Client: The target is a BolA family transcriptional regulator from Pseudomonadota, and the binder is a nanobody, with each chain numbered sequentially from its first residue.
Target sequence: MSTPVIADMRSALESALAPRSLEIIDDSARHVGHTGARGGGHFRVTLVAEAFRGRSQLERHRLVYAALAPLMSGAVHAVNIIARAPDESV
Starting binder sequence: QVQLQESGGGLVQAGGSLRLSCAASGSTSSVYQMGWYRQAPGKEREFVAGIAVFGIPDYADSVKGRFTISRDNDTVYLQMNSLKPEDTAVYYCAAGPWFGARDEEYWDYWGQGTQVTVSS

This is the structural model for those sequences.
């Protein structure tokens, strides 16, 4: 099951990047009371997408960050991103 | 392993300016955010400013309009203008793999600190 915010993140990433696989882990529970006044979530995002083929890690992270940007002003406070092309080792 | 080396601290009179710099070396390919914390004697270490490779700079309210963070690859800078005695602290460079995180636990690497002293 996913939370409402994870469902929103998944929808945004699927729409923008059509990933072959997508894992979103909510890291926020470990940091309750440490998120400051804003209270937004901290998420670890791992995805595999054909769109990453031939792109540098910086370009890949830019694509992911751009897809999530509308959510970063509210429910998504911080992200950690792992982005791989389909033929790359896991 | 990432090593962070701060420089630029010192003694300055109130109203003056200092520029801090911090160079990251080692395995820096996963360093996506860099920033500055400070710790005054007897106080908790606090966030000052942070910047990711393609994010907007983030500032603590107490320094907005006076401090400017900038980044050139693996080197981060903090231009500190209109300094006040309350800015006196040890300033620590920090780096990590997150985008947008302010909490200390999201920063994997820390420098040894550089002293900034603002005299009245």
């Amino acid at each position: 099951m996913s939370t409402p915010v994870i469902a929103d993140m998944r929808s945004a990433l699927e729409s923008a990047l059509a990933p072959r696989s997508l894992e979103i882990i909510d890291d926020s529970a470990r940091h309750v009371g440490h998120t400051g006044a804003r209270g937004g979530g901290h998420f670890r995002v791992t995805l595999v997408a054909e769109a990453f083929r031939g792109r540098s890690q910086l370009e890949r992270h830019r694509l992911v960050y751009a897809a999530l940007a509308p959510l970063m002003s509210g429910a998504v406070h911080a992200v950690n991103i792992i982005a791989r092309a389909p033929d790359e080792s896991v | 392993q990432v090593q962070l080396q701060e420089s630029g601290g010192g003694l300055v009179q109130a109203g003056g300016s200092l520029r801090l710099s911090c160079a990251a070396s080692g395995s820096t390919s996963s360093v996506y955010q860099m920033g500055w914390y400070r710790q005054a004697p007897g106080k908790e270490r606090e966030f000052v400013a942070g910047i990711a490779v393609f994010g907007i700079p983030d500032y603590a309210d107490s320094v907005k309009g006076r401090f400017t963070i900038s980044r050139d690859n693996d080197t981060v800078y903090l231009q500190m203008n209109s300094l006040k005695p309350e800015d006196t602290a040890v300033y620590y460079c920090a780096a990590g793999p997150w985008f947008g995180a302010r909490d200390e636990e999201y920063w994997d690497y820390w420098g040894q600190g550089t002293q900034v002293t603002v005299s009245s």
All structures here are computed, and every verdict on binding comes from computed interface scores, not from experiment. The first variant is Tyr32Lys+Tyr106Phe, one substitution in CDR1 and one in CDR3. How does it fare?

Consultant: It is predicted to bind better than the starting design, so both substitutions carry forward. Tyr32 packs on the target's His61, and Lys32 still does. Tyr106 hydrogen-bonds to the target's Asp27 and His31 and packs on His31 and His42; Phe106 gives up those hydrogen bonds and packs on Arg30 and His42. The binder's Ile56 also gains packing on the target's Tyr65. Perhaps the less polar Phe106 suits burial better, but the two substitutions are not separated.

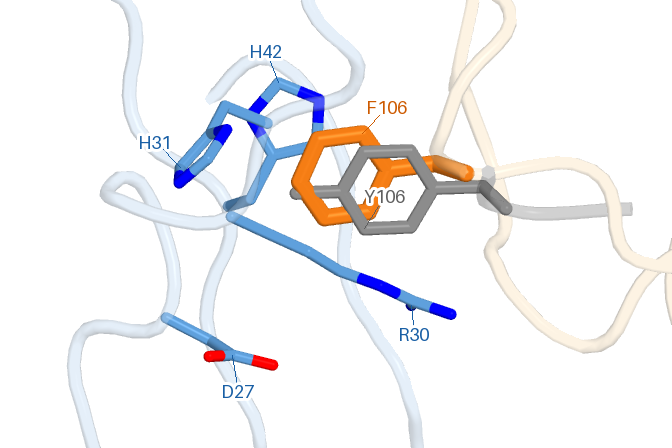
Tyr106Phe, with the old side chain in gray, the new one in orange and the target's Asp27, Arg30, His31 and His42 in blue. Throughout, dashed lines are the polar contacts of just the one model drawn; the text goes by what most predictions agree on, which may be fewer bonds.

Client: Next is Val53Trp+Phe99Met+Phe106His, which touches CDR2 once and CDR3 twice.

Consultant: Predicted affinity falls, and the running best is unchanged. There, Val53 packs on the target's Leu58, while Phe99 packs on His61, Tyr65, Val79 and Ile81 and pairs backbone to backbone with Val79. Phe106 covers Arg30 and His42. The variant's own interface is not predicted confidently, so its new contacts can't be read. Losing the aromatic ring at 99 may contribute, though any of the three could be responsible.

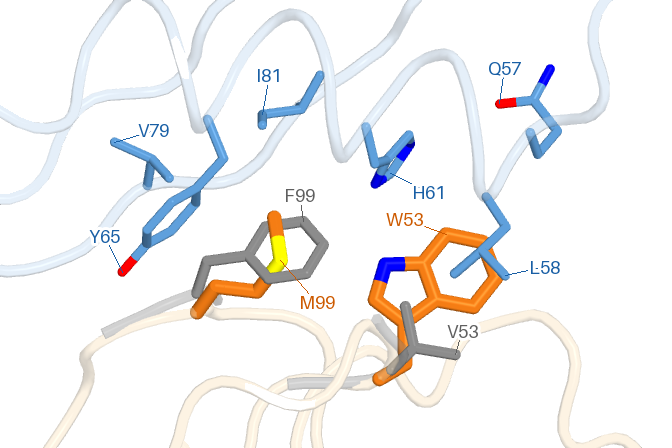
Val53Trp and Phe99Met, drawn with the target's Leu58, His61, Tyr65, Val79 and Ile81.

Client: What about Asp103Tyr+Glu105Thr, both in CDR3?

Consultant: The predicted effect is strongly negative, so neither is kept. In the running best, Asp103 forms a salt bridge with the target's Arg38, and Glu105 packs on His31. Tyrosine and threonine carry no negative charge, so the salt bridge cannot survive. That is a plausible reason for the drop, but the model settles on no reliable arrangement for this variant, and the share of each substitution is unknown.

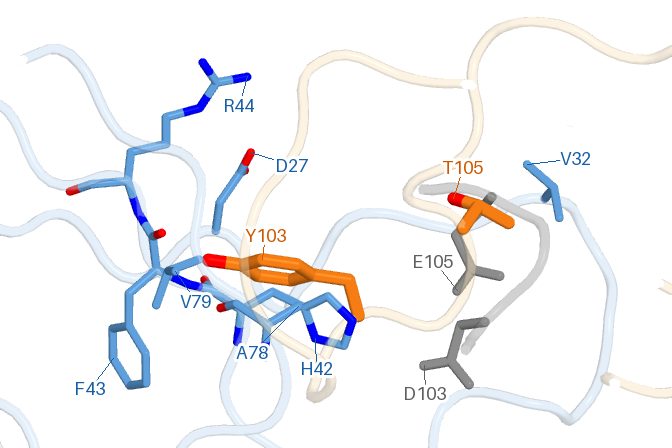
Asp103Tyr and Glu105Thr, laid onto the earlier design's pose, near the target's Asp27, His42, Phe43, Ala78 and Val79.

Client: And Phe54Ile+Asp103Ser, pairing a CDR2 position with a CDR3 one?

Consultant: This variant is predicted to bind far worse than the running best, which stays in place. Phe54 is the main CDR2 contact, packing on the target's Leu58, His61, Arg62 and Tyr65. Isoleucine is greasy but has no ring, and serine cannot keep the charge pairing between Asp103 and the target's Arg38. Either loss could matter; the pair doesn't say which, and the new interface is too uncertain to interpret.

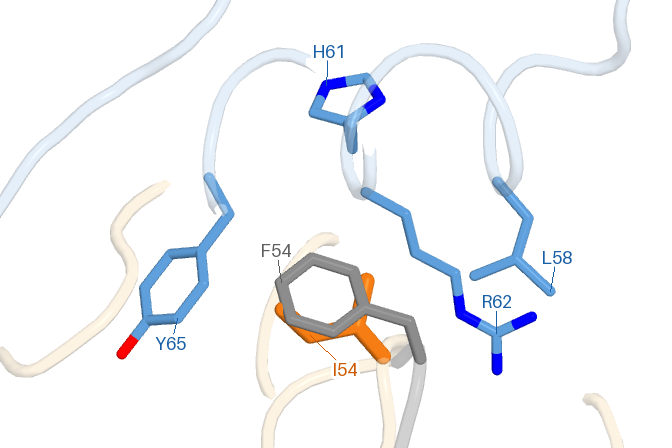
Phe54Ile, shown with the target's Leu58, His61, Arg62 and Tyr65.

Client: Consider Phe99Trp+Asp103Gly in CDR3, a larger aromatic alongside the loss of a side chain.

Consultant: Predicted affinity falls sharply, and the running best holds. Phe99 sits against the target's His61, Tyr65, Val79 and Ile81. Tryptophan keeps the aromatic character but is bulkier, so size may be a problem here. Glycine, meanwhile, removes the acid that pairs with the target's Arg38. With no trustworthy placement for the variant, the two effects can't be told apart.

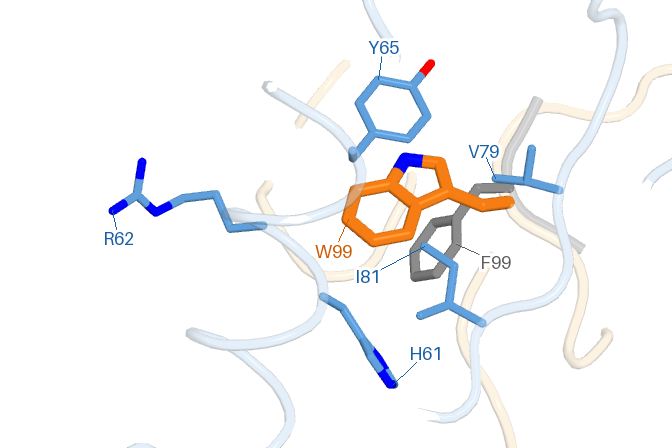
Phe99Trp, laid onto the earlier design's pose, with the target's His61, Arg62, Tyr65, Val79 and Ile81.

Client: Now Trp98Tyr+Asp103Tyr, again both in CDR3.

Consultant: It is predicted to bind far worse, and neither substitution is adopted. Trp98 has the broadest contact in the running best: the target's Asp27, His42, Phe43, Arg44, Ala78, Val79 and Asn80. Tyrosine is smaller, so it probably covers less of that surface. Asp103Tyr also removes the charge facing the target's Arg38, so the blame can't be assigned to one position.

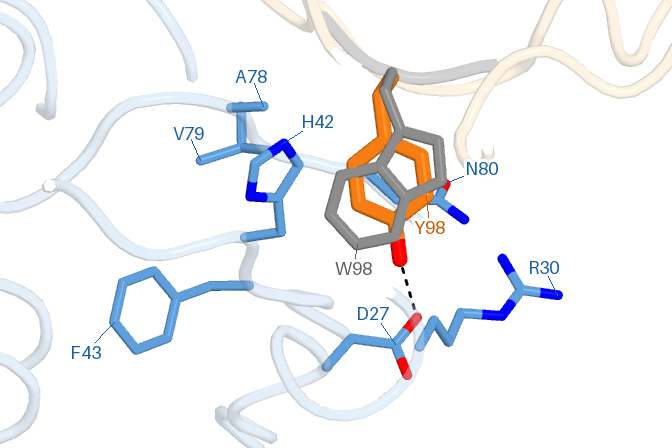
Trp98Tyr, shown with the target's Asp27, His42, Phe43, Ala78, Val79 and Asn80.

Client: Ala101Leu+Phe106Leu puts leucine at two CDR3 positions. What is the verdict?

Consultant: The predicted effect is negative, and large; the running best does not change. Ala101 makes only slight contact with the target's His77 and Ala78, whereas Phe106 packs on Arg30 and His42. Leucine at 106 stays hydrophobic but loses the flat ring, which may weaken that packing. Leucine at 101 adds bulk where a small residue sat. The predicted pose is too unsure to show which matters more.

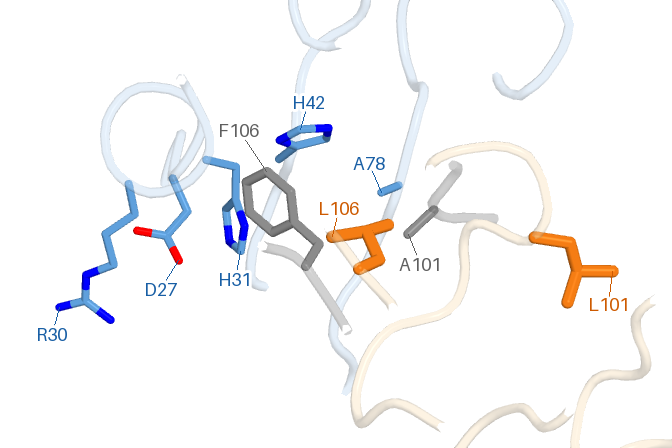
Ala101Leu and Phe106Leu, drawn with the target's Asp27, Arg30, His31, His42 and Ala78.

Client: Moving to CDR2, what does Phe54Tyr+Ile56Ala do?

Consultant: Predicted affinity drops a long way, so Phe54 and Ile56 both stay. Phe54 packs on the target's Leu58, His61, Arg62 and Tyr65, and Ile56 packs on Tyr65 too. Alanine is much smaller than isoleucine and likely gives up that packing. Tyrosine keeps the ring but adds a polar hydroxyl. Whether that hydroxyl does harm is left open, since the substitutions arrive together and the resulting interface is not confidently modelled.

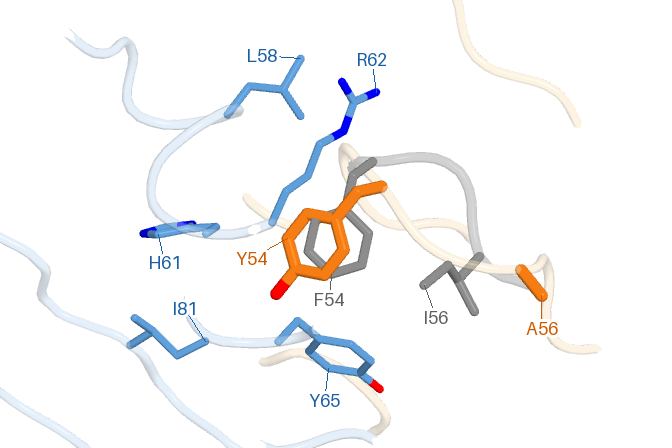
Phe54Tyr and Ile56Ala, near the target's Leu58, His61, Arg62 and Tyr65.

Client: How about Ala101Pro+Glu105Asp+Phe106Leu, three substitutions within CDR3?

Consultant: This one is predicted to bind much worse and is set aside. Ala101 only grazes the target's His77 and Ala78, Glu105 packs on His31, and Phe106 on Arg30 and His42. Aspartate keeps glutamate's charge but is shorter, so it may reach His31 less well. Proline restricts the backbone, and leucine again lacks a ring. No single culprit can be named, and the variant's contacts can't be read.

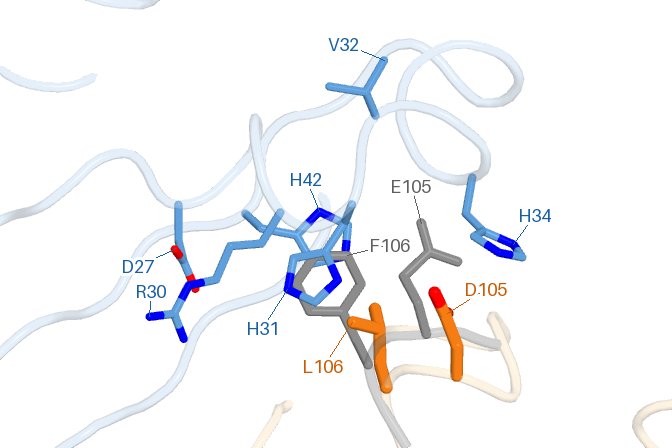
Glu105Asp and Phe106Leu, with the target's Asp27, Arg30, His31, His34 and His42.

Client: Asp103Glu+Asp108Glu keeps the negative charge at both CDR3 positions. Does that preserve binding?

Consultant: Not according to the prediction: affinity falls by a large margin, and both aspartates remain. Asp103 holds the salt bridge to the target's Arg38, while Asp108 has no steady contact with the target. Since charge is conserved, the extra length of glutamate is the likelier problem, but that is an inference. The variant has no dependable pose to test it against.

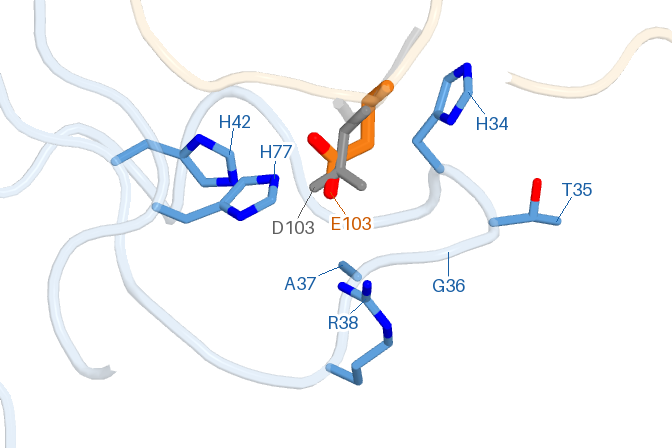
Asp103Glu, shown with the target's His34, Arg38, His42 and His77.

Client: Then Phe106Thr+Asp108Glu, also in CDR3.

Consultant: Predicted binding is worse, plainly though not drastically, and the running best stands. Phe106 packs on the target's Arg30 and His42. Threonine is small, partly polar and has no ring, so it probably can't replace that packing. Asp108 lacks a steady target contact, which leaves any part played by Asp108Glu unexplained.

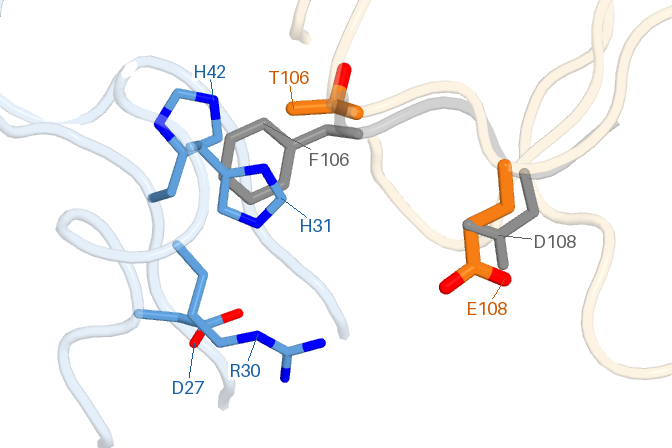
Phe106Thr and Asp108Glu, near the target's Asp27, Arg30, His31 and His42.

Client: Ala52Asn+Trp98Phe+Phe106Tyr combines one CDR2 substitution with two aromatic swaps in CDR3.

Consultant: The computed outcome is far worse binding, and none of the three carries forward. Ala52 makes no steady contact with the target. Trp98 spans the target's Asp27, His42, Phe43, Arg44, Ala78, Val79 and Asn80, and phenylalanine's smaller ring may leave part of that uncovered. Phe106Tyr restores the starting residue at 106, but its own effect is hidden by the others. The new interface is again uncertain.

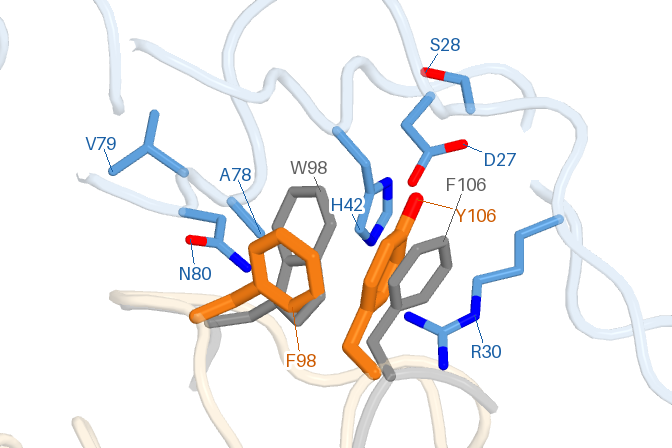
Trp98Phe and Phe106Tyr, laid onto the earlier design's pose, with the target's Asp27, Arg30, His42, Ala78, Val79 and Asn80.

Client: Lys32Tyr+Phe99Tyr+Trp107Tyr brings in three tyrosines, the first of them returning CDR1 to its starting residue.

Consultant: It is predicted to bind far better, and becomes the running best with all three substitutions. Tyr32 packs on the target's His61, as Lys32 did. Tyr99 keeps Phe99's packing on His61, Tyr65, Val79 and Ile81 and its backbone pairing with Val79, and adds a hydrogen bond to His61. Position 107 has no steady target contact before or after. Asp103 now hydrogen-bonds to the target's His42. The extra polar contact at 99 is a reasonable explanation, but the three substitutions are not isolated.

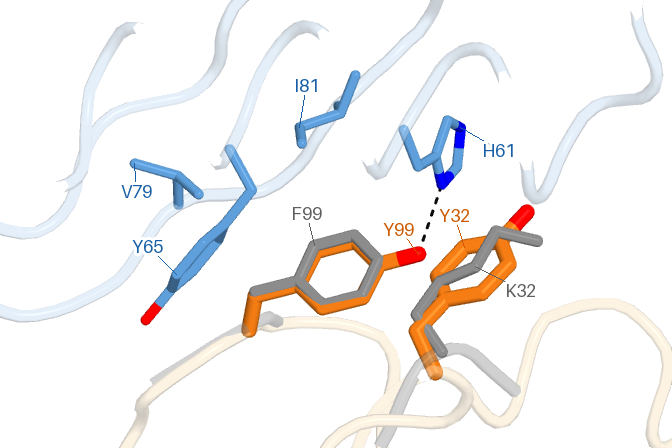
Lys32Tyr and Phe99Tyr, drawn with the target's His61, Tyr65, Val79 and Ile81.

Client: On that design, what does Asp58Glu+Phe106Trp+Asp108Gly do?

Consultant: Predicted affinity falls, so the running best is kept. Phe106 packs on the target's Ser28, Arg30 and His42. Trp106 packs on Asp27, Ser28, His31 and His42 and hydrogen-bonds to His42, yet Asp103 loses its own hydrogen bond to His42. That loss may offset the gain. Glu58 merely brushes the target's Tyr65, where Asp58 had no steady contact, and Gly108 drops Asp108's slight touch on Arg30.

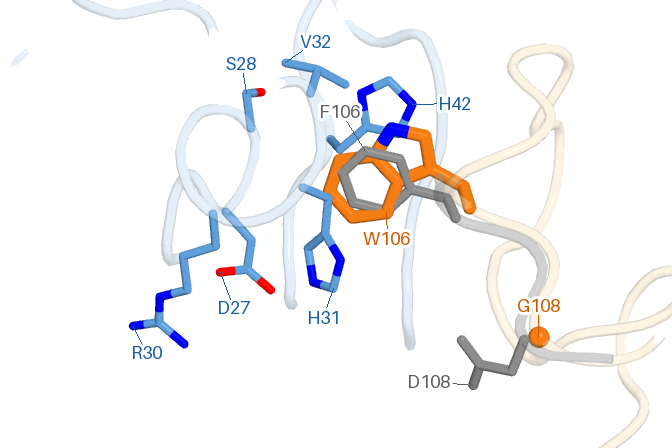
Phe106Trp and Asp108Gly, shown with the target's Asp27, Ser28, Arg30, His31 and His42.

Client: Asp103Glu+Asp108Glu returns, now on the newer design. Is the answer different?

Consultant: The direction is the same, though the predicted loss is smaller: the variant binds worse than the running best and is not adopted. Glu103 keeps the hydrogen bond to the target's His42 and even packs on it. Glu108 loses only Asp108's faint contact with Arg30. These contacts don't account for the result.

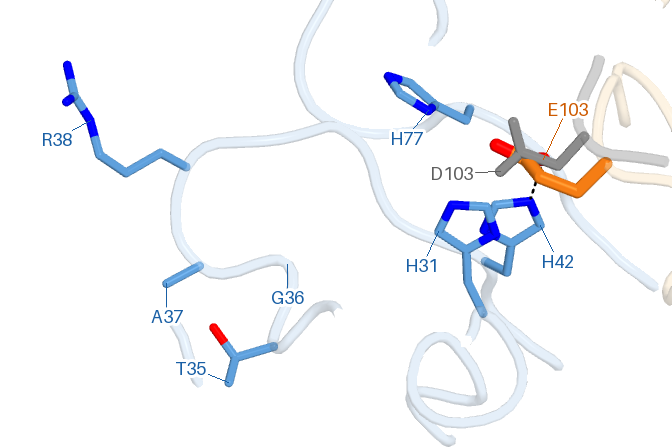
Asp103Glu, near the target's His31, Arg38, His42 and His77.

Client: And Asp58His+Pro97His+Trp98Phe, spanning CDR2 and CDR3?

Consultant: Much weaker binding is predicted, and the running best remains. Pro97's backbone hydrogen bond to the target's Asn80 disappears, leaving His97 in marginal contact with that residue. Phe98 packs only on His42, Val79 and Asn80, losing Trp98's contacts with Asp27, Phe43, Arg44 and Ala78. The smaller ring likely explains that narrower coverage. Position 58 has no steady target contact either way.

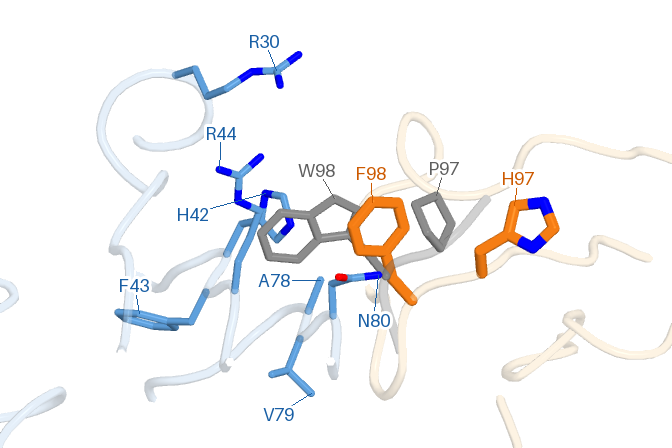
Pro97His and Trp98Phe, with the target's His42, Phe43, Arg44, Ala78, Val79 and Asn80.

Client: Which design is the overall best, and how does it differ from the start?

Consultant: It is the variant that introduced Tyr99 and Tyr107, built on the earlier Tyr106Phe. Position 32 is tyrosine again, so three residues differ from the start. It is predicted to bind far better than the starting design.
Final binder sequence: QVQLQESGGGLVQAGGSLRLSCAASGSTSSVYQMGWYRQAPGKEREFVAGIAVFGIPDYADSVKGRFTISRDNDTVYLQMNSLKPEDTAVYYCAAGPWYGARDEEFYDYWGQGTQVTVSS

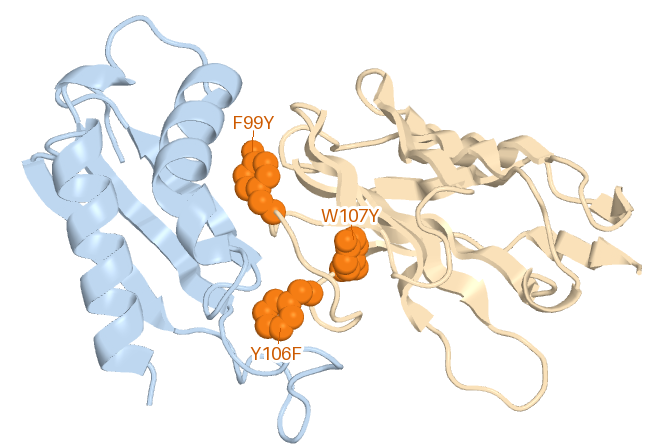
The whole final complex, with the target in pale blue, the binder in pale orange and the side chains that differ from the start as orange spheres.

Client: What does this target want from a binder?

Consultant: The predictions favor a CDR3 built around Trp98, whose wide ring covers the target's Asp27, His42, Phe43, Arg44, Ala78, Val79 and Asn80. Variants with tyrosine or phenylalanine there all fare far worse, always alongside other substitutions. Position 99 favors a mid-sized aromatic, best as tyrosine, which can also hydrogen-bond to His61; methionine and tryptophan appear only in losing variants. Position 106 favors phenylalanine against Ser28, Arg30 and His42.

Client: And the remaining positions?

Consultant: Aspartate is favored at 103, where it meets Arg38 or His42 depending on the design; even glutamate scores worse in company. Keep Glu105 near His31 and His34, and Pro97 for its backbone hydrogen bond to Asn80. In CDR2, keep Phe54 on the patch formed by Leu58, His61, Arg62 and Tyr65, with Val53 and Ile56 beside it. Position 32 is unsettled, since lysine and tyrosine each appear in an improved variant.

Client: What should a designer avoid?

Consultant: The predictions advise against shrinking Trp98, removing the ring at 54, 99 or 106, or losing the acid at 103. They also give no support for bulk or proline at Ala101, or for replacing Asp108. Every variant here combines substitutions, so these are leanings for each position, and testing them one at a time would show which ones hold.